Substitutions in a minibinder against a Streptomyces SCP2 domain-containing protein

The target was an SCP2 domain-containing protein from Streptomyces.

Target sequence: MVTTSGTASFPDESWIGRWIEHVWKDPELCHTGRFSNFLIELVVSDGREIKLTYRAGTLALGDSEESDGETLTLCADLHTWTELFHGPPQPLRHDLLALLKHSQGIELRKGRLTLIRNLRVITRLVELGKNVEIH

Starting minibinder sequence: MSREEELEEFEERILELIRSEEEVDIEEVERLLREEYRRYRDLLDREFGPRPEENFEFALDLLEDESDPDVLTEYVRAIIRIFFYPQ

The two are predicted to dock like this:
């Protein structure tokens, strides 16, 4: 079955590619993240995994050996990821940190220290993902 | 004394609490962090704009499940760096 190209969304590779472009173009993140280097794994409970490497203002699809153990692993069902990136926002579920506290939200499976150390970068990454339009 | 020197003294005071015997008083660590954040918040808001309070409280919540003094030291240092220094 071939789906139409009109609704590329998380976790479609074309959507991720546009997210990567938004990251490159954001001057705030380029400054704030200039010393950050970490792997972020977005796990969907149906088994899909999206691995992205953040390095000094650049987000790239895939693993990097250069992360030096800085790994953040976040797990949720597809509905929760869709709500986070594509909305509409709901009370107490409106951003990454709210969902991390929510009983039916996002599970921080790995990387508490990575999250704290890079908190501004990670929250900005997610917010930029919200700005990627679904086509 | 400069603001940076005051923060270094504050950090050392909290790290000494964490290094004191094996039962770290997490509530006292959190109280001190909140107290210092309130003192700083007005200065930081004037220089860099308001910061989301829920981000700070989220970071404090992460301390509550940790008992290893070395890991707590790393968490507290990260919190101070992120929330108490200009970015």
């Amino acid at each position: 079955m071939v789906t139409t190209s009109g609704t590329a969304s998380f976790p479609d590779e074309s959507w991720i590619g546009r997210w990567i472009e938004h990251v490159w173009k954001d001057p705030e993140l380029c400054h704030t993240g200039r010393f950050s280097n970490f792997l972020i794994e977005l796990v969907v409970s149906d088994g899909r995994e999206i691995k992205l490497t953040y390095r000094a203002g650049t987000l790239a699809l895939g693993d990097s050996e250069e992360s030096d153990g800085e790994t953040l692993t976040l797990c949720a069902d597809l509905h929760t990821w869709t709500e986070l990136f594509h909305g509409p926002p709901q009370p107490l579920r409106h951003d990454l940190l709210a969902l991390l506290k929510h009983s039916q939200g996002i599970e921080l499976r790995k990387g508490r220290l990575t999250l704290i150390r890079n908190l501004r970068v990670i929250t900005r990454l997610v917010e930029l993902g919200k700005n990627v339009e679904i086509h | 004394m400069s603001r940076e020197e005051e923060l270094e003294e504050f950090e050392e005071r909290i790290l000494e609490l964490i290094r004191s015997e094996e039962e770290v008083d997490i509530e006292e660590v959190e109280r001190l962090l909140r107290e210092e954040y309130r003192r700083y918040r007005d200065l930081l808001d004037r220089e860099f704009g308001p910061r989301p309070e829920e981000n700070f409280e989220f970071a404090l919540d992460l301390l509550e499940d940790e008992s290893d003094p070395d890991v707590l030291t790393e968490y507290v240092r990260a919190i101070i760096r992120i929330f108490f220094y200009p970015q």

All structures and effects on binding described here were computed from models of the interface, and none was measured.

The first mutant, p.Phe48His, was predicted to improve binding over the starting design. Phe48, in a binder loop, had made no stable contact with the target, whereas histidine formed a hydrogen bond to target Arg120. Nearby, binder Arg51 gained a salt bridge with target Asp95. A compact ring with a nitrogen able to accept a hydrogen bond plausibly suited the arginine better than a phenyl ring did. This mutant became the template, the best design so far, into which further substitutions were introduced.

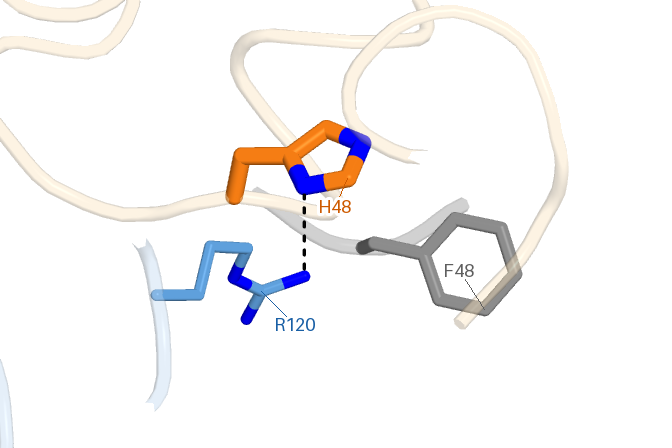
The p.Phe48His site beside target Arg120, with the old binder laid onto the new pose; in the close-ups, the old side chain is gray, the new one orange and target residues blue. Throughout, dashed lines are the polar contacts of just the one model drawn; the text goes by what most predictions agree on, which may be fewer bonds.

Computed binding went down with p.Ala78Phe, in the binder's fourth helix. Alanine had rested against target Ile116 and Arg117, but the phenylalanine could not be placed reliably. A space that accommodated a methyl group probably had too little room for an aromatic ring. The template kept Ala78.

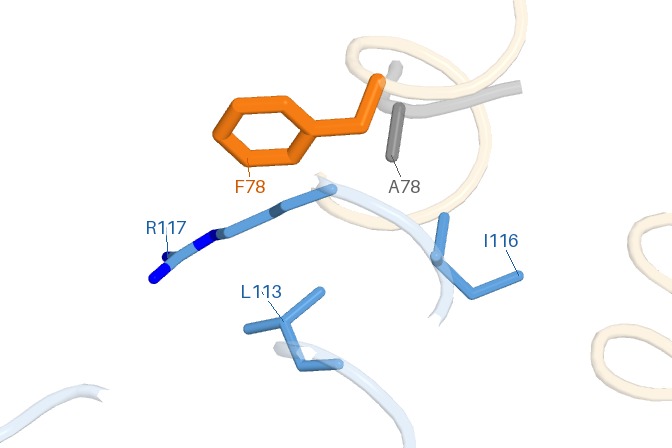
The p.Ala78Phe site with target Leu113, Ile116 and Arg117.

The double mutant p.Ile82Leu/p.Gln87Glu left predicted affinity about the same. In the binder's fourth helix, Ile82 had only grazed target Ile116, Arg117 and Arg120, while leucine settled against Leu119 and Arg120. At the binder's tip, however, Gln87 had lain against target Arg120, and glutamate merely brushed that residue and Arg34. Binder Phe83 also lost its contact with target Leu119. Gains and losses may have cancelled, and neither substitution was kept.

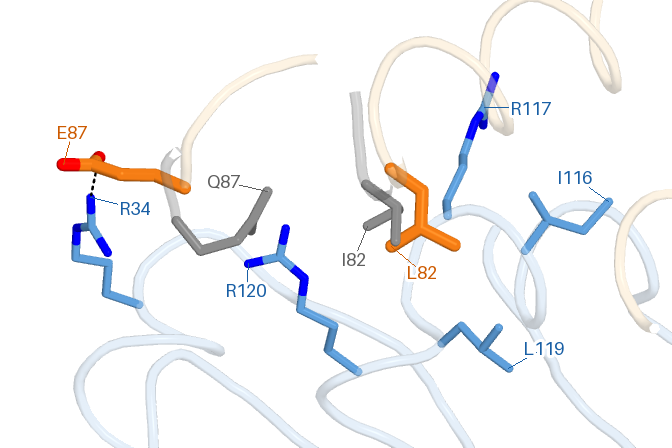
The p.Ile82Leu/p.Gln87Glu sites with target Arg34, Ile116, Arg117, Leu119 and Arg120.

Reversing a charge in the fourth helix with p.Glu74Lys made little difference to computed binding. Lysine preserved the contact with target Leu113 but gave up the glutamate's salt bridge to target Arg117. That bridge thus seemed dispensable in this template, at least when another long, charged side chain took the position. Glu74 stayed.

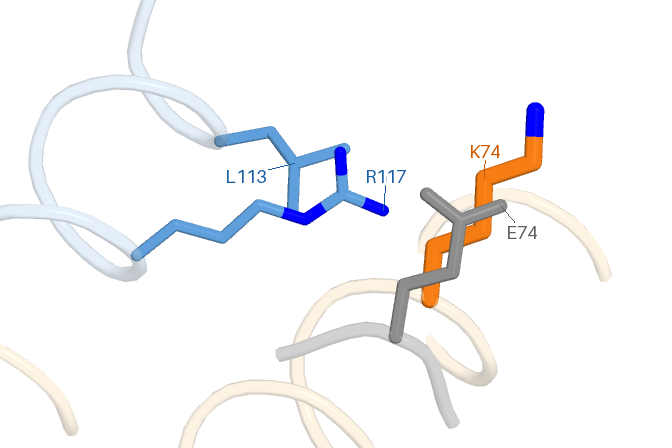
The p.Glu74Lys site with target Leu113 and Arg117.

At the next position along the helix, p.Tyr75Phe was predicted to boost binding. Both rings lay against target Arg112, Leu113 and Ile116, and binder Ala78 lost its contact with Ile116, so the contacts alone did not explain the gain. One possibility was that the tyrosine hydroxyl, which is costly to withdraw from water without a hydrogen-bond partner, was poorly suited to this largely nonpolar patch. Phe75 joined His48 in the template.

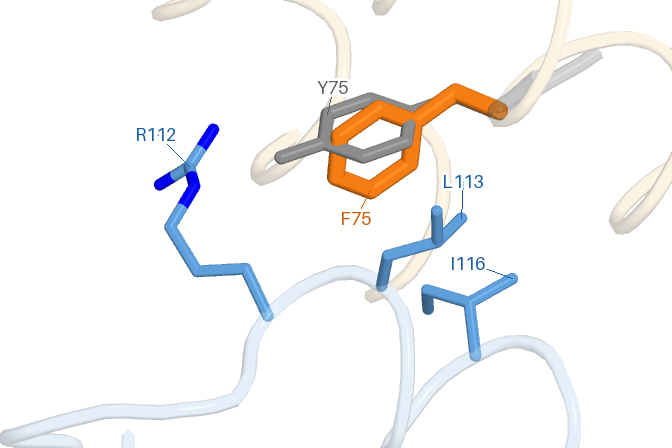
The p.Tyr75Phe site with target Arg112, Leu113 and Ile116.

With p.Glu74Leu, predicted affinity fell sharply, and the mutant was set aside. Leucine still touched target Leu113 but could not form the salt bridge to target Arg117. Since lysine had lost the same bridge without penalty, that loss was an incomplete explanation. The position may have required a charged, well-hydrated end group, although the two mutants were made in templates that differed at the neighboring binder residue 75.

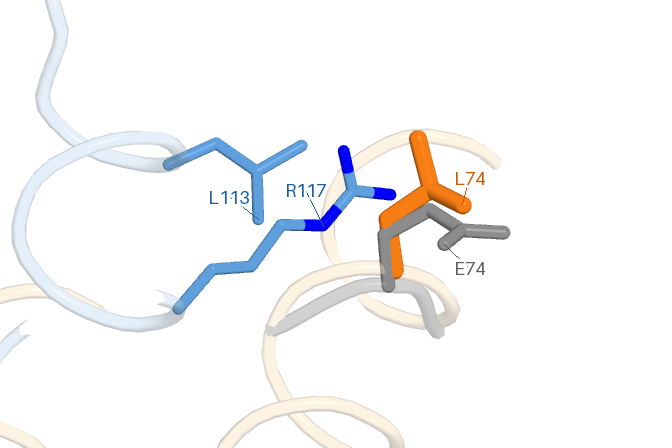
The p.Glu74Leu site with target Leu113 and Arg117.

The loop substitution p.His48Tyr was computed to be strongly unfavorable. In the current template, histidine made only glancing contact with target Arg120, and the tyrosine had no well-defined placement. Together with the result for phenylalanine, this suggested that the site preferred the small imidazole to a six-membered ring, even one bearing a polar group. The size of the loss was not evident from so light a contact. His48 was retained.

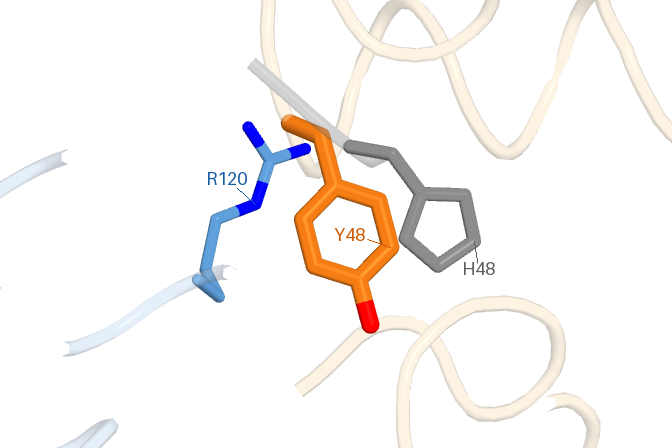
The p.His48Tyr site with target Arg120.

Computed binding went up with p.Ile82Glu, in the fourth helix. Where isoleucine had skimmed the target surface, glutamate lay against target Leu119 and Arg120, hydrogen-bonded to their backbone and formed a salt bridge with Arg120. These residues sat near the start of a helical stretch, where exposed backbone amides often welcome a carboxylate, and this may explain why glutamate achieved what the leucine-containing double mutant had not. Elsewhere, binder Ala78 regained target Ile116, binder Tyr85 made a backbone hydrogen bond to target Arg120, and binder Gln87 met target Thr32. The mutant became the template.

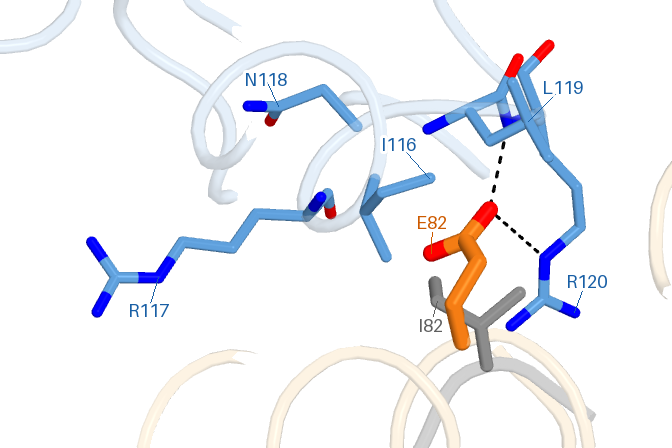
The p.Ile82Glu site with target Ile116, Arg117, Asn118, Leu119 and Arg120.

The combination p.Phe75Tyr/p.Glu82Ala was predicted to impair binding. The restored tyrosine touched target Ile116 as well as Arg112 and Leu113, but alanine gave up the glutamate's hydrogen bonds and salt bridge and scarcely reached target Ile116 and Arg117. Binder Glu47 lost a salt bridge to target Arg120, binder Arg51 left target His94, and binder Asn55 shifted from target Leu97 to Leu119. Removal of the carboxylate was a likely contributor, but the mutant also reversed an earlier favorable substitution, so the loss could not be apportioned. The template was unchanged.

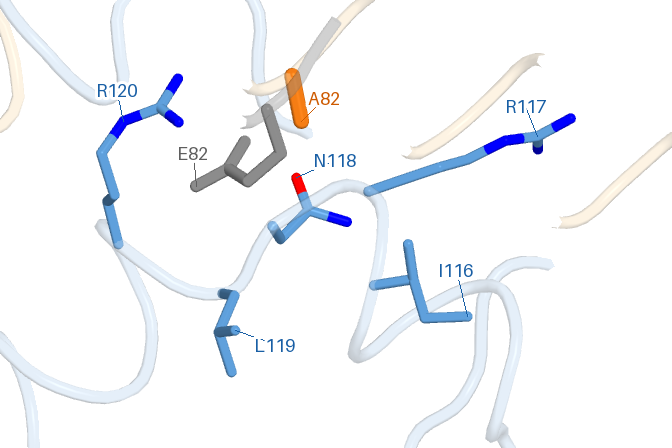
The p.Glu82Ala site with target Ile116, Arg117, Asn118, Leu119 and Arg120.

In the third helix, p.Asn55Arg was computed to be favorable. Asparagine had contacted only target Leu97, whereas arginine extended across Leu97, Leu119 and Thr123. It formed no salt bridge, so its reach and long aliphatic stem probably mattered more than its charge. The surroundings also rearranged: binder Glu47 and His48 exchanged their respective salt bridge and hydrogen bond to target Arg120 for backbone hydrogen bonds, and binder Arg51 moved off target His94. Arg55 was carried forward.

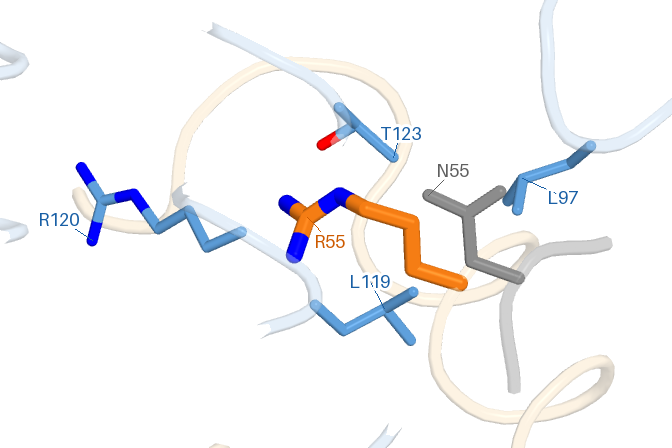
The p.Asn55Arg site with target Leu97, Leu119, Arg120 and Thr123.

Predicted affinity held roughly steady with p.Glu66Gln, in the loop following the third helix. The glutamate had formed a salt bridge with target Arg112, which the neutral amide only brushed, and binder His48 lost its backbone hydrogen bond to target Arg120. The contacts did not reveal why these losses cost so little in this template. The substitution was not adopted.

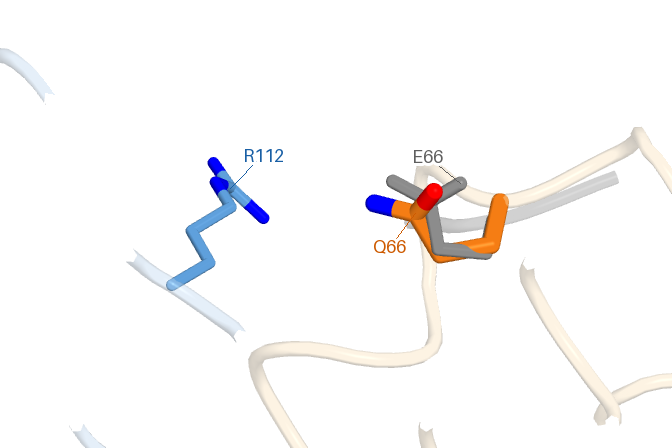
The p.Glu66Gln site with target Arg112.

For p.Arg41Glu/p.Asp68Glu, predicted affinity rose. Neither binder position, 41 in the second helix or 68 in a loop, had a persistent contact with the target before or after, so no direct interaction accounted for the result. The pair made the binder more negative, which might have suited the arginine-rich target surface, or it might have subtly altered the binder's own conformation. Neither substitution could be credited alone, and both entered the template.

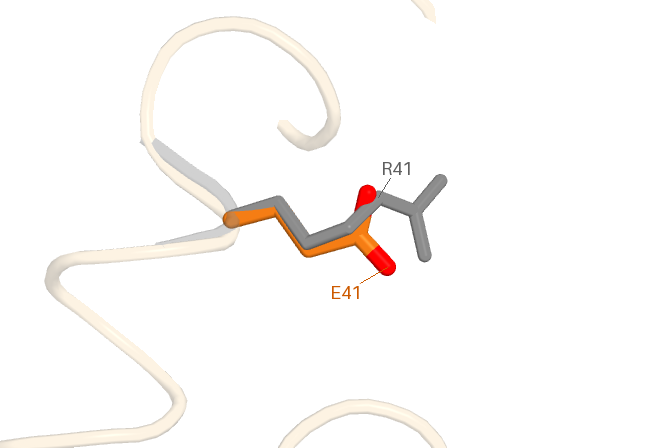
The p.Arg41Glu site, with no target residue near enough to be drawn.

When p.Glu66Gln was introduced into this new template, computed binding went down. The salt bridge to target Arg112 again gave way to a marginal contact. This time binder Glu47 and His48 lost contacts with target Arg120, and binder Arg55 lost target Thr123. Binder Pro50 came against target Leu97 and Thr123, while binder Asp45 approached the similarly charged target Glu28. The cost of a substitution evidently could depend on its background, here perhaps through a wider shift of the interface. Glu66 remained.

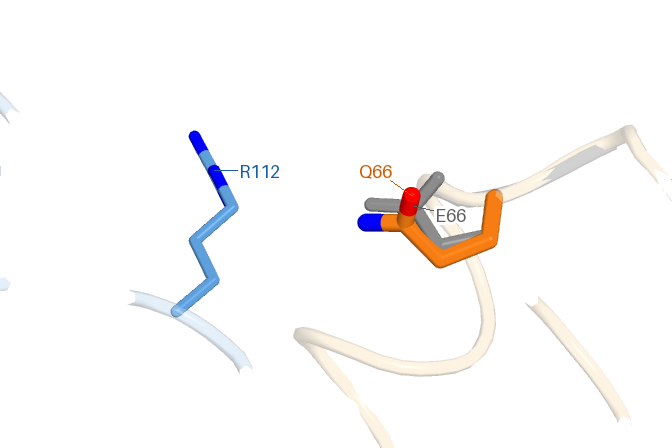
The p.Glu66Gln site in the updated template, with target Arg112.

Lengthening an acidic side chain in the third helix with p.Asp65Glu had no appreciable effect on predicted affinity. Aspartate had hardly reached target Arg112, whereas glutamate lay against it and formed a salt bridge. That arginine was already paired with binder Glu66, and a further partner may have repaid little more than the cost of desolvating and ordering it. The template kept Asp65.

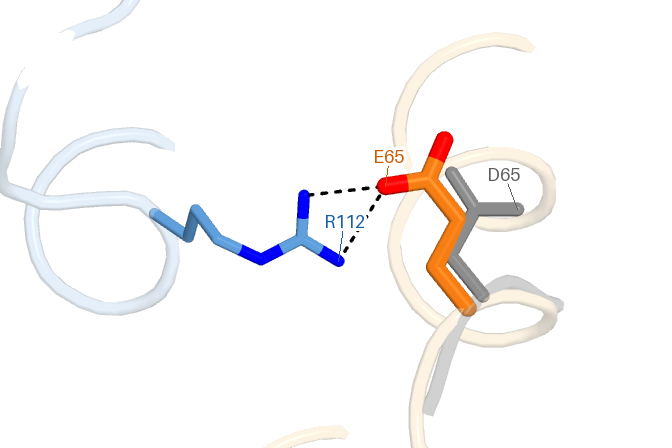
The p.Asp65Glu site with target Arg112.

The loop mutant p.Glu66Tyr was predicted to diminish binding. Tyrosine made only slight contact with target Arg112 in place of the salt bridge, and binder Leu62 lost its backbone hydrogen bond to the same arginine. Neither an amide nor an aromatic ring had made up for the carboxylate in this template, which suggested that the negative charge now helped to position Arg112. The mutant was discarded.

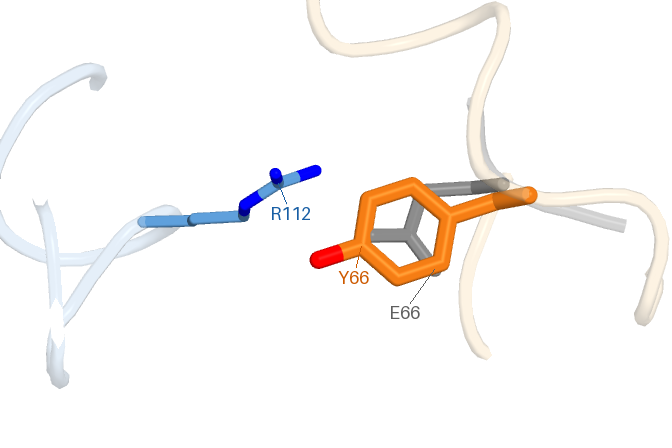
The p.Glu66Tyr site with target Arg112.

Computed binding was essentially unchanged by p.Glu36Leu/p.Glu64Ala, in the second and third helices. Neither position engaged the target with its old or its new side chain. Elsewhere, binder His48 moved from target Arg120 to Glu28, binder Asp45 drew near that same acidic residue, and binder Pro50 met target Leu97. Binder Glu47 and Arg55 lost contacts with target Arg120 and Thr123, respectively. Much of this shift had also accompanied the repeated p.Glu66Gln, so it was probably not sufficient by itself to explain that mutant's loss. Neither substitution was retained.

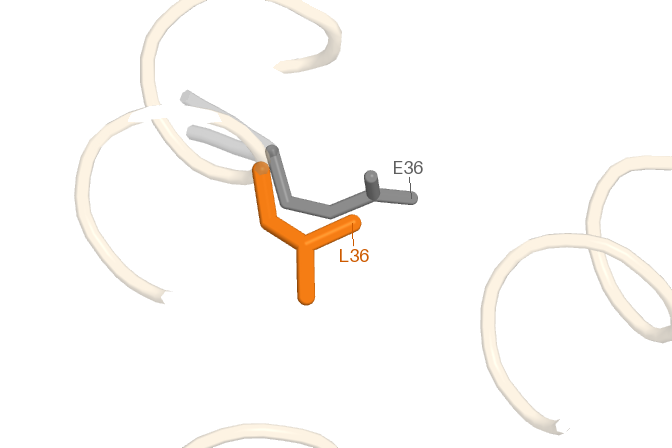
The p.Glu36Leu site, with no target residue near enough to be drawn.

With p.Arg51Tyr, in the loop before the third helix, predicted affinity fell. Arginine had formed a salt bridge with target Asp95, while tyrosine found no lasting partner. Binder Gln87 gained a contact with target Arg120, and binder Arg55 lost its own. A positive charge seemed useful here, perhaps especially because Asp95 also lay near the acidic binder residue Glu54. Arg51 was kept.

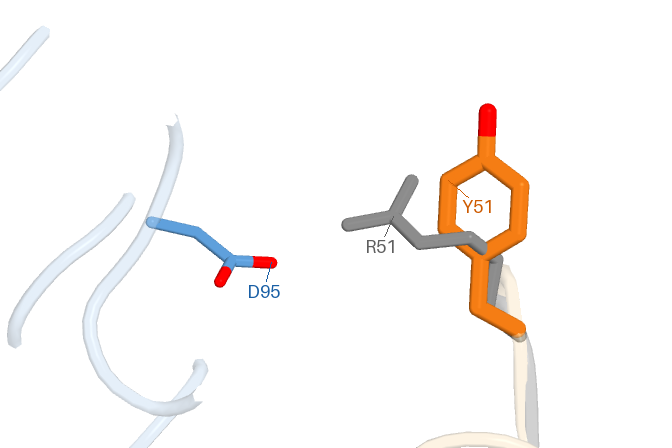
The p.Arg51Tyr site with target Asp95.

Shortening a side chain in the second helix with p.Glu47Asp was computed to be about neutral. Both residues made a backbone hydrogen bond to target Arg120, an interaction that would be expected to depend little on side-chain length. The template stayed as it was.

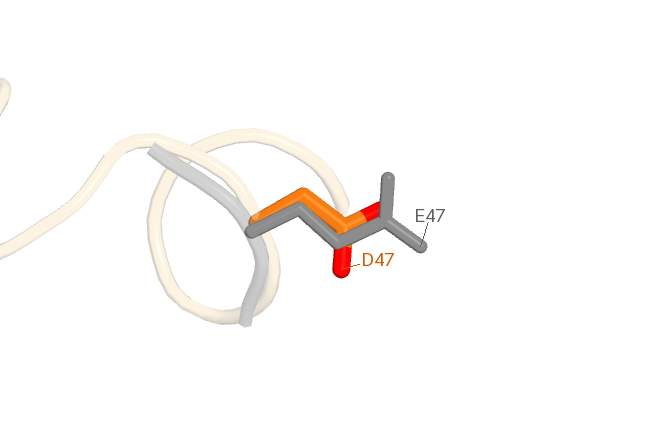
The p.Glu47Asp site, with no target residue drawn.

The best design overall was therefore p.Arg41Glu/p.Phe48His/p.Asn55Arg/p.Asp68Glu/p.Tyr75Phe/p.Ile82Glu. Its computed binding was far better than that of the starting minibinder, and its interface was predicted with confidence.

Final minibinder sequence: MSREEELEEFEERILELIRSEEEVDIEEVERLLREEYRRYEDLLDREHGPRPEERFEFALDLLEDESEPDVLTEFVRAIIREFFYPQ

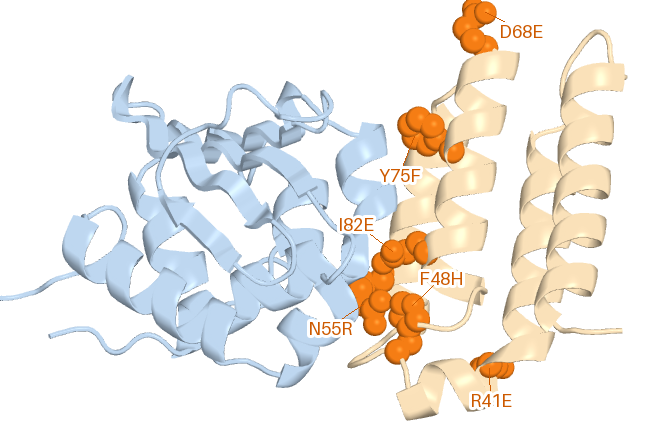
The whole final complex, with the target in pale blue, the binder in pale orange and the side chains that differ from the start as orange spheres.

Taken together, the predictions favored a binder that covered the target's nonpolar helical surface with well-fitted side chains. Binder Phe58 lay against target Leu97, Leu100, Lys101 and Leu115, binder Leu62 against target Arg112 and Ile116, and binder Phe83 against target Leu119, although these positions were never varied. Among the binder positions that were, the models preferred phenylalanine to tyrosine at 75, a small side chain at 78, and the long reach of arginine at 55.

Around this core, the predictions favored particular polar partners on the binder: glutamate at 82 for the backbone of target Leu119 and Arg120, histidine at 48 beside target Arg120, arginine at 51 for target Asp95, glutamate at 66 for target Arg112, and a long charged residue at 74. Binder Glu41 and Glu68 were favorable as a pair, without steady contact with the target. The models argued against six-membered aromatic rings at binder positions 48, 51, 66 and 78, against leucine at 74, and, in the later template, against neutralizing Glu66. An additional salt bridge to the already paired target Arg112 brought no predicted benefit.